Side-chain changes in a nanobody against ribosomal protein uL14

A phenylalanine on one of the target's strands marked the site, with leucine and valine side chains beside it and lysines and aspartates in the loops around it. The target was uL14, a protein of the large ribosomal subunit, and the binder was a nanobody of 116 residues. All structures and binding effects described here were computed, and none was measured.

Target sequence: MKAINAKVTRALVQGSTLATCDNSGAKLIKIISIKKLKTTKKRMPAAGIGDLFLASVKKGKPEMRKQVVFAVLVRQRKEYRRPDGTRVKFEDNAAVILKDDKGNPKGTLLKGPVAKEAAARWPGVSKIASIII

Starting nanobody sequence: QVQLQESGGGLVQAGGSLRLSCVASGRTISGDLMVWFRQAPGKERKFVAAIMRSMIMYAESVKGRFTISRDNAKNTVHLQMNSLKPEDTAVYYCHSTSMRENAAYWGKGTQVTVSS

Predicted structure:
Amino acid sequence: MKAINAKVTRALVQGSTLATCDNSGAKLIKIISIKKLKTTKKRMPAAGIGDLFLASVKKGKPEMRKQVVFAVLVRQRKEYRRPDGTRVKFEDNAAVILKDDKGNPKGTLLKGPVAKEAAARWPGVSKIASIII
Amino acid sequence: QVQLQESGGGLVQAGGSLRLSCVASGRTISGDLMVWFRQAPGKERKFVAAIMRSMIMYAESVKGRFTISRDNAKNTVHLQMNSLKPEDTAVYYCHSTSMRENAAYWGKGTQVTVSS
Repeated sequence: MKAINAKVTRALVQGSTLATCDNSGAKLIKIISIKKLKTTKKRMPAAGIGDLFLASVKKGKPEMRKQVVFAVLVRQRKEYRRPDGTRVKFEDNAAVILKDDKGNPKGTLLKGPVAKEAAARWPGVSKIASIII
Repeated sequence: QVQLQESGGGLVQAGGSLRLSCVASGRTISGDLMVWFRQAPGKERKFVAAIMRSMIMYAESVKGRFTISRDNAKNTVHLQMNSLKPEDTAVYYCHSTSMRENAAYWGKGTQVTVSS
């Protein structure tokens, strides 16, 4: 099914930590800033599936630690609803590290599923996803 | 071998402007993720702005007032700071992440002081 825009609920705020699901060398990242057009009603910016955010690497290979990276959220625990009435939630929050401004992943392999909303927005992520749901 | 050097800081009255520069040596930064952070005395270091080629992001507190840009010919990243406020007072640090080398670099910082 072609993704008709799901209303993805906001899952993670600035300062949240989450794991990566790629083989980039980063294991745990902390959200620094989230790319949004505006912040409504003075709430803190929050990332949902498919959102781009800036993060610092907290755990991983020594060369990756303390680096700052762009990342995309590809799984979230917080439930959201799809246009066909399906409710979706994942068992974890997971992100993919990007290597460039065209949205290409740094890693070559993703562990576990990628939400179809993220895969549709980020073709580079879709190309290395093993399962899209 | 890679060095980042910030410049352009100083004392300025509220409402004024400053332009910070971060000049890199030892490698070309055109493909790096370049980030400005700032740290006020006694406070944790905070994100200000980031640029990686055409991808740009700002902290909410500076959006509309600050502009990050890159001059690849001079291997330099700039931060144009307009409508400065006393809360912008901090040491500003330039940071580079090289995805190809799996390395990160920090500058030594430049002081910005905004008087009321």

Residues are numbered sequentially along each chain, without an antibody numbering scheme. The phenylalanine was target F70, which formed a hydrophobic patch with L52, L54, V68 and V69. In the starting model, the nanobody covered this patch with CDR1, CDR2 and part of its framework, while CDR3 lay along target E63, Q67 and K106. Each variant was made from the baseline, meaning the best design up to that point, and compared with it.

1. If L33->F were made, binding would probably be severely compromised. Binder L33, in CDR1, had rested on target L54, V68, V69 and F70, in the middle of the patch. With phenylalanine there, the model found no reliable placement for the nanobody, so there were no new contacts to read. A likely inference is that the larger, rigid ring did not fit where leucine had. The starting design remained the baseline.

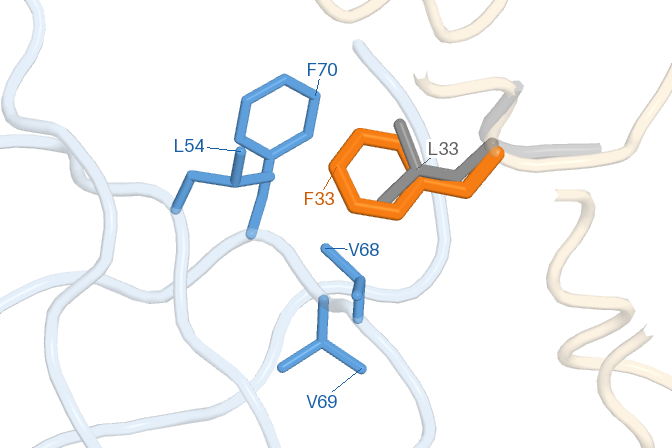
The binder's L33->F change beside target L54, V68, V69 and F70, with the old side chain gray, the new one orange and target residues blue. These views use one predicted model apiece and draw its polar contacts as dashes; the text counts only contacts that most of the models share.

2. Versus the baseline, R53->Y was predicted to bind better. Binder R53, in CDR2, had lain against target D101 without forming a salt bridge, and the tyrosine reached both D100 and D101. The arginine's charge may have been doing little despite its acidic neighbors, although the contacts alone did not establish why tyrosine was preferred. Y53 was carried forward.

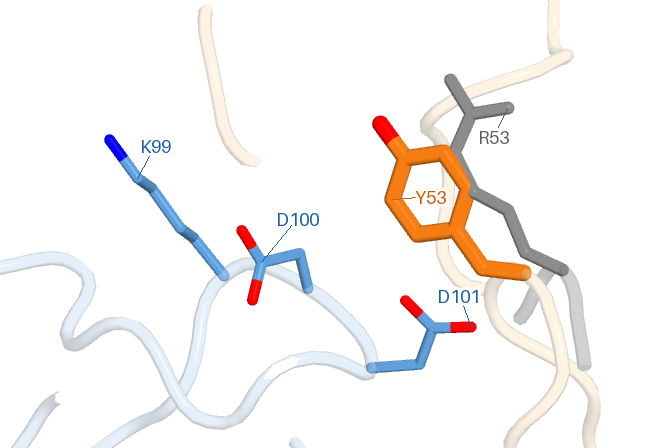
R53->Y in the binder, with target K99, D100 and D101.

3. Once Y53->G/I56->T was in place, the binder was predicted to hold the target more tightly. Binder G53 gave up the tyrosine's packing and only grazed target D101, while T56 kept the backbone hydrogen bond that I56 had made to target K35. Between them, binder M55 gained a contact with target W122. Glycine permits backbone angles that other residues resist, so CDR2 may have settled differently, but neither change could be credited alone. Both entered the baseline.

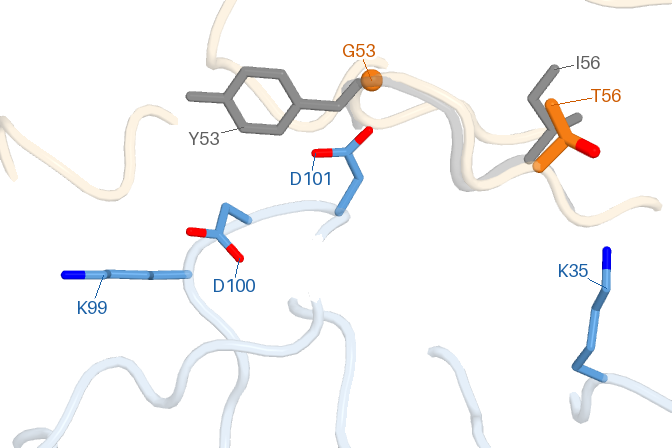
Y53->G/I56->T in the binder, with target K35, K99, D100 and D101.

4. For the binder carrying A50->R/M57->A, the predicted association was strongly disfavored relative to the baseline. Both positions lay in CDR2, where A50 had touched target L54 and M57 had spread across target S33, I34, K35, L52, F53, L54 and F70. The variant yielded no trustworthy pose. It put a long, charged side chain against a hydrophobic surface and also removed a broad nonpolar contact, and either could have been responsible. The pair was discarded.

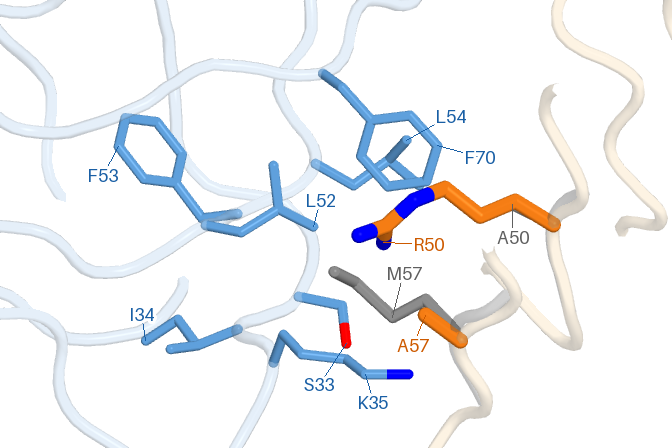
The A50->R/M57->A variant laid onto the earlier design's pose, with target S33, I34, K35, L52, F53, L54 and F70.

5. If G53->A were made, binding would probably be weakened. The binder's new methyl group packed against target D101, which glycine had scarcely reached, but binder M55 lost its contact with target W122. This suggested that the shape of CDR2 mattered more than an extra contact at position 53. Glycine stayed.

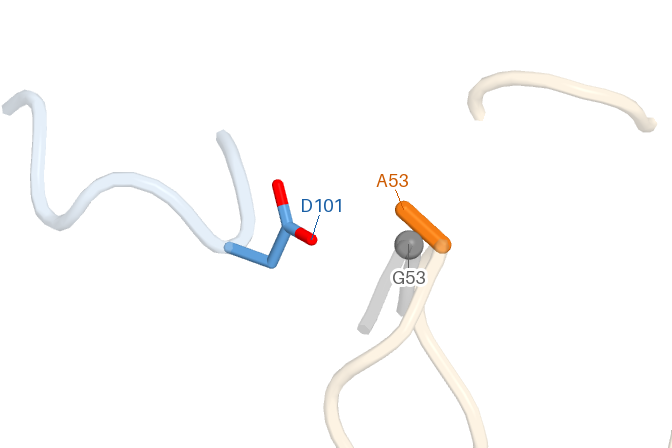
G53->A in the binder, next to target D101.

6. Versus the baseline, R100->L was computed to bind about equally well. Binder position 100 lay in CDR3, but neither arginine nor leucine made a lasting contact with the target. Even exchanging a charge for a hydrophobic group can matter little when the side chain has no partner. R100 was retained.

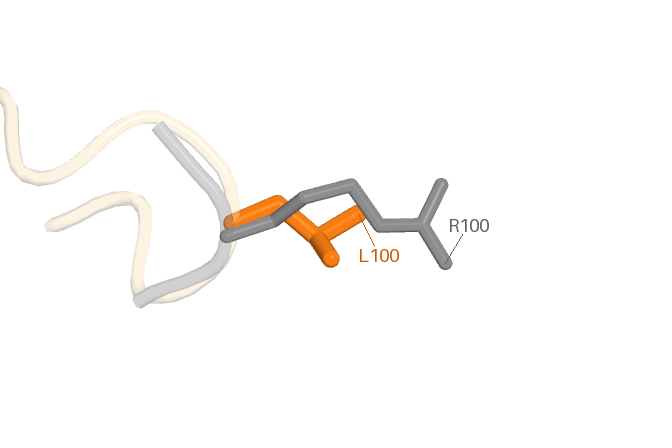
R100->L in the binder, with no target residue near enough to be drawn.

7. With Y58->R in place, the binder was expected to bind much as before. Both the tyrosine and the arginine at this CDR2 position only brushed target S33. Although it directly followed the extensively packed binder M57, this side chain apparently contributed little, as can happen when neighbors along a strand point in opposite directions. The baseline kept Y58.

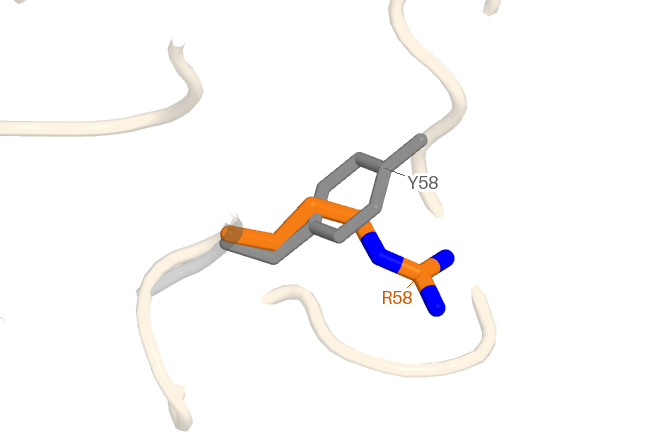
Y58->R in the binder, with no target residue within drawing range.

8. For the binder carrying S54->T, the modelled association was on par with the baseline. Binder S54, in CDR2, had hydrogen-bonded to target D101 through both its backbone and its side chain. Threonine, which also has a hydroxyl, preserved that arrangement, and its extra methyl brought no evident benefit. The change was not adopted.

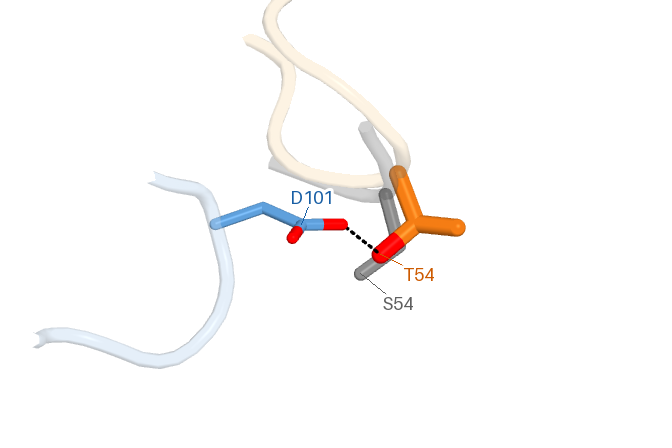
S54->T in the binder, beside target D101.

9. If A103->N were made, binding would probably be almost untouched. Binder A103, in CDR3, sat at the fringe of the interface in marginal contact with target Q67. Asparagine could in principle have hydrogen-bonded to that glutamine, but it remained just as peripheral. The alanine stayed.

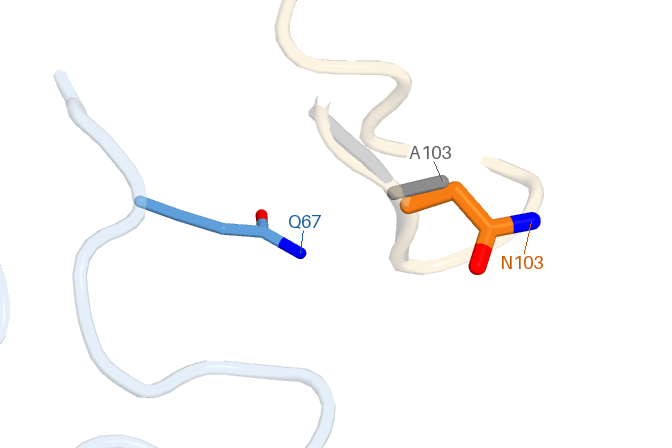
A103->N in the binder, near target Q67.

10. Versus the baseline, M57->F/N102->L was predicted to bind far worse. Binder F57 kept much of the methionine's footprint but lost target I34 and F70. In CDR3, N102 had packed on target E63 and hydrogen-bonded to Q67 and K106, whereas leucine merely packed on E63 and K106. Binder A50 also parted from target L54, and binder M55 from target W122. Poorer packing and missing hydrogen bonds were both plausible causes, and this variant could not separate them. Neither change was kept.

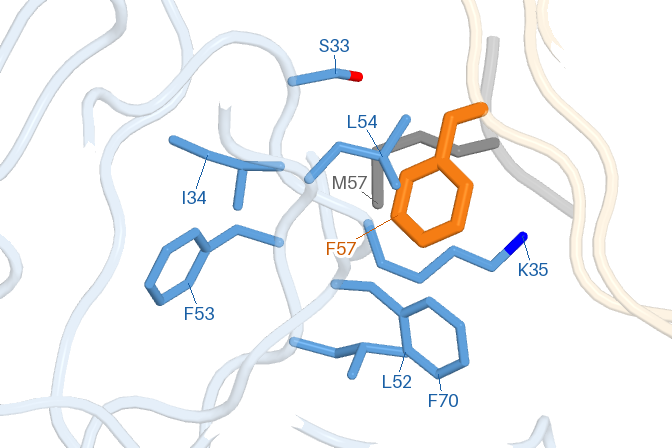
The binder's M57->F change, with target S33, I34, K35, L52, F53, L54 and F70.

11. Once S54->Q was introduced, predicted binding stayed about the same. The binder lost the serine's side-chain hydrogen bond to target D101 but kept the backbone one. Together with the threonine variant, this implied that the hydroxyl was dispensable and that the main chain might supply the useful interaction. S54 remained in the baseline.

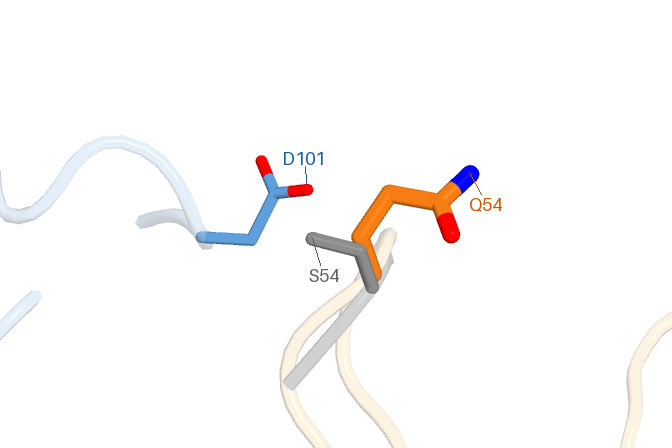
S54->Q in the binder, beside target D101.

12. For the binder carrying T56->S/Y58->H, the computed association was level with the baseline. Binder S56 made the same backbone hydrogen bond to target K35 as threonine and isoleucine had, and H58 was as slight a contact for target S33 as tyrosine had been. Neither CDR2 position seemed to rely much on its side chain. The baseline was unchanged.

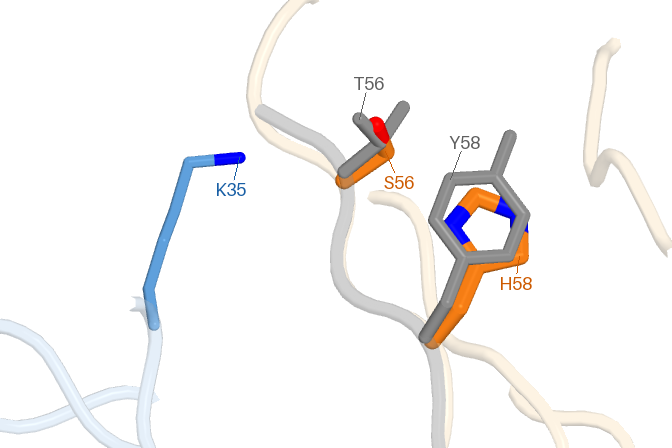
T56->S/Y58->H in the binder, with target K35.

13. If T97->S were made, binding would probably be improved. Like the threonine, binder S97 in CDR3 packed on target Q67 and hydrogen-bonded to the backbone of target V68. Nearby, binder V35 regained a contact with target V68 that had been present in the starting design. Removing threonine's branch next to the backbone may have eased the fit, though such similar contacts left the reason uncertain. S97 joined the baseline.

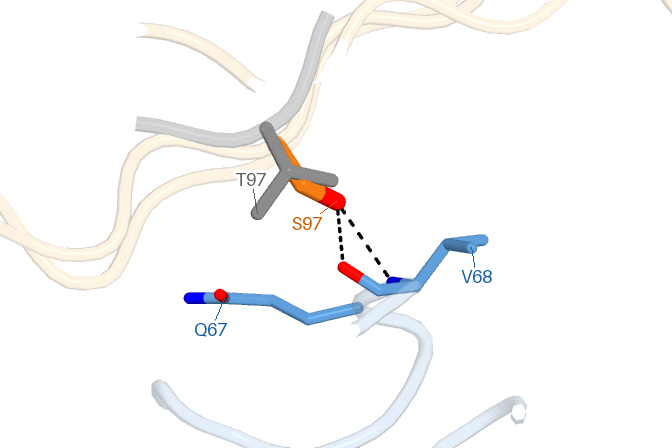
T97->S in the binder, with target Q67 and V68.

14. Versus the baseline, M57->F on its own was predicted to bind worse. The ring touched target F70 and L52 but again missed I34. Elsewhere, binder M52 lost target K99, binder S54 lost its side-chain bond to target D101, and binder M55 lost target W122. A new contact between binder E60 and target P45 did not make up the difference. Flexible methionine probably followed this surface more closely than a flat ring could, and it was retained.

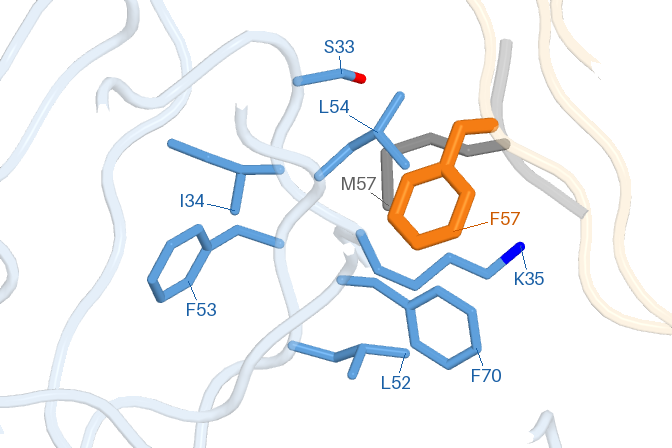
M57->F in the binder, with target S33, I34, K35, L52, F53, L54 and F70.

15. With G53->P in place, the binder was predicted to hold the target far more loosely. Proline, like glycine, hardly touched target D101, and the differences appeared around it. Binder M52 gained target D101 but lost K99, while binder A50 and M55 lost target L54 and W122, respectively. Proline restricts the backbone more than alanine does, so its larger penalty supported the inference that CDR2 needed conformational freedom here. G53 was kept.

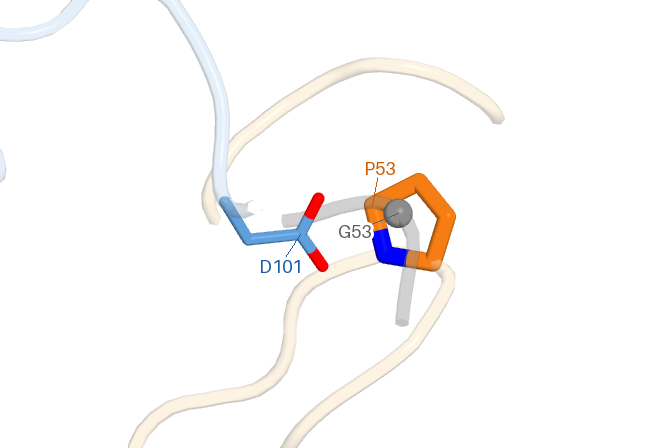
G53->P in the binder, next to target D101.

16. For the binder carrying S54->K, the predicted association roughly matched the baseline. The binder's lysine formed no salt bridge with target D101, and only the backbone hydrogen bond remained, as with glutamine. Placing opposite charges near each other did not ensure that they paired. The serine stayed.

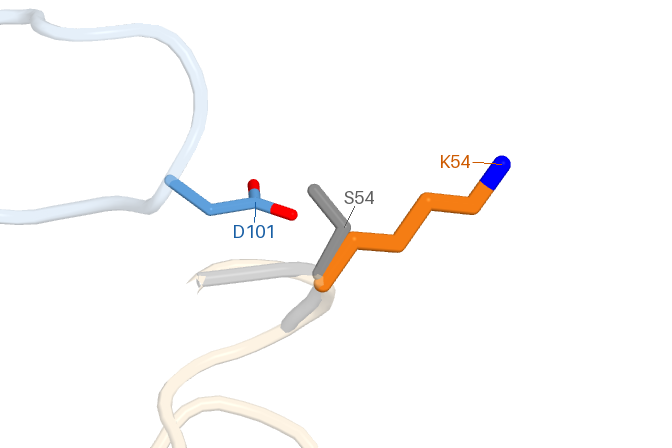
S54->K in the binder, beside target D101.

17. If S97->F were made, binding would probably be little altered. Binder F97 lost the hydrogen bond to target V68 but packed on target M64 as well as Q67. Binder Y58 gained a backbone hydrogen bond to target S33, while binder K63 came close to the like-charged target K36. Binder L33, F47 and H95 lost contacts with target L54, S33 and V68, respectively. Gains and losses apparently cancelled, so position 97 did not strictly require a small side chain or a hydroxyl. S97 was retained.

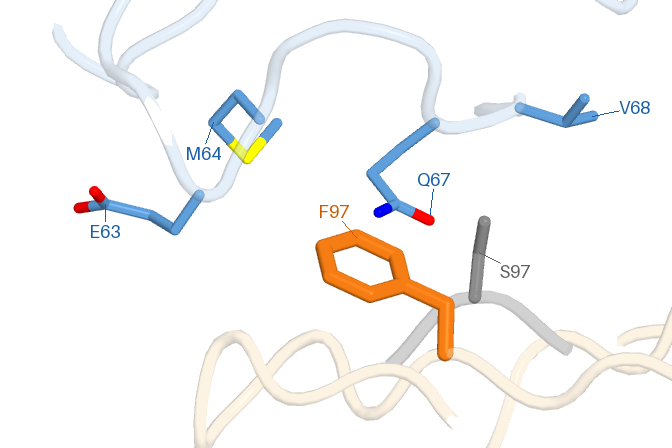
S97->F in the binder, with target E63, M64, Q67 and V68.

The best design overall came from variant 13 and differed from the start by R53->G/I56->T/T97->S. It was predicted to bind far better than the starting nanobody, and its interface was modelled with confidence.

Final nanobody sequence: QVQLQESGGGLVQAGGSLRLSCVASGRTISGDLMVWFRQAPGKERKFVAAIMGSMTMYAESVKGRFTISRDNAKNTVHLQMNSLKPEDTAVYYCHSSSMRENAAYWGKGTQVTVSS

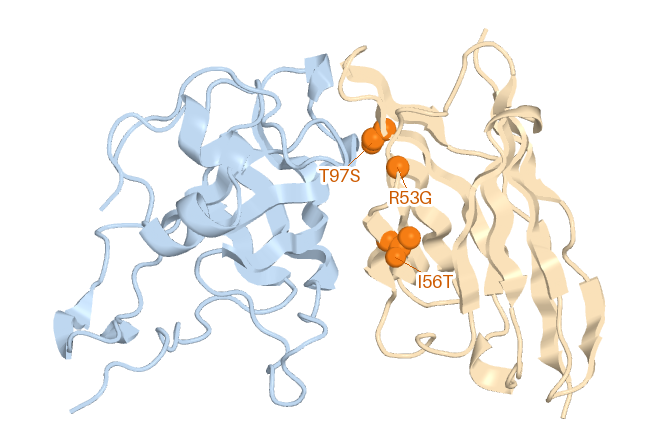
The whole final complex, with the target pale blue, the binder pale orange and the side chains that differ from the start shown as orange spheres.

Taken together, the predictions favored well-fitted nonpolar side chains over the target's L54, V68, V69 and F70 patch. Leucine at binder position 33 and methionine at 57 were each preferred to phenylalanine. Binder V35, F37, F47, A50, M52, M55 and H95 completed this packing, although none was varied alone. In CDR2, the models favored glycine at 53, and the contact between binder M55 and target W122 tended to accompany the better predictions.

Around the patch, binder positions 54 and 56 made backbone hydrogen bonds to target D101 and K35 and tolerated several side chains, as did the peripheral positions 58, 100 and 103. At binder position 97, serine was favored over threonine, with phenylalanine about equal to serine. The final model also had binder M99 and N102 hydrogen-bonded to target K106, and binder E60 in a salt bridge with target K36. The predictions argued against phenylalanine at binder positions 33 and 57, alanine and especially proline at 53, and the combinations A50->R/M57->A and M57->F/N102->L.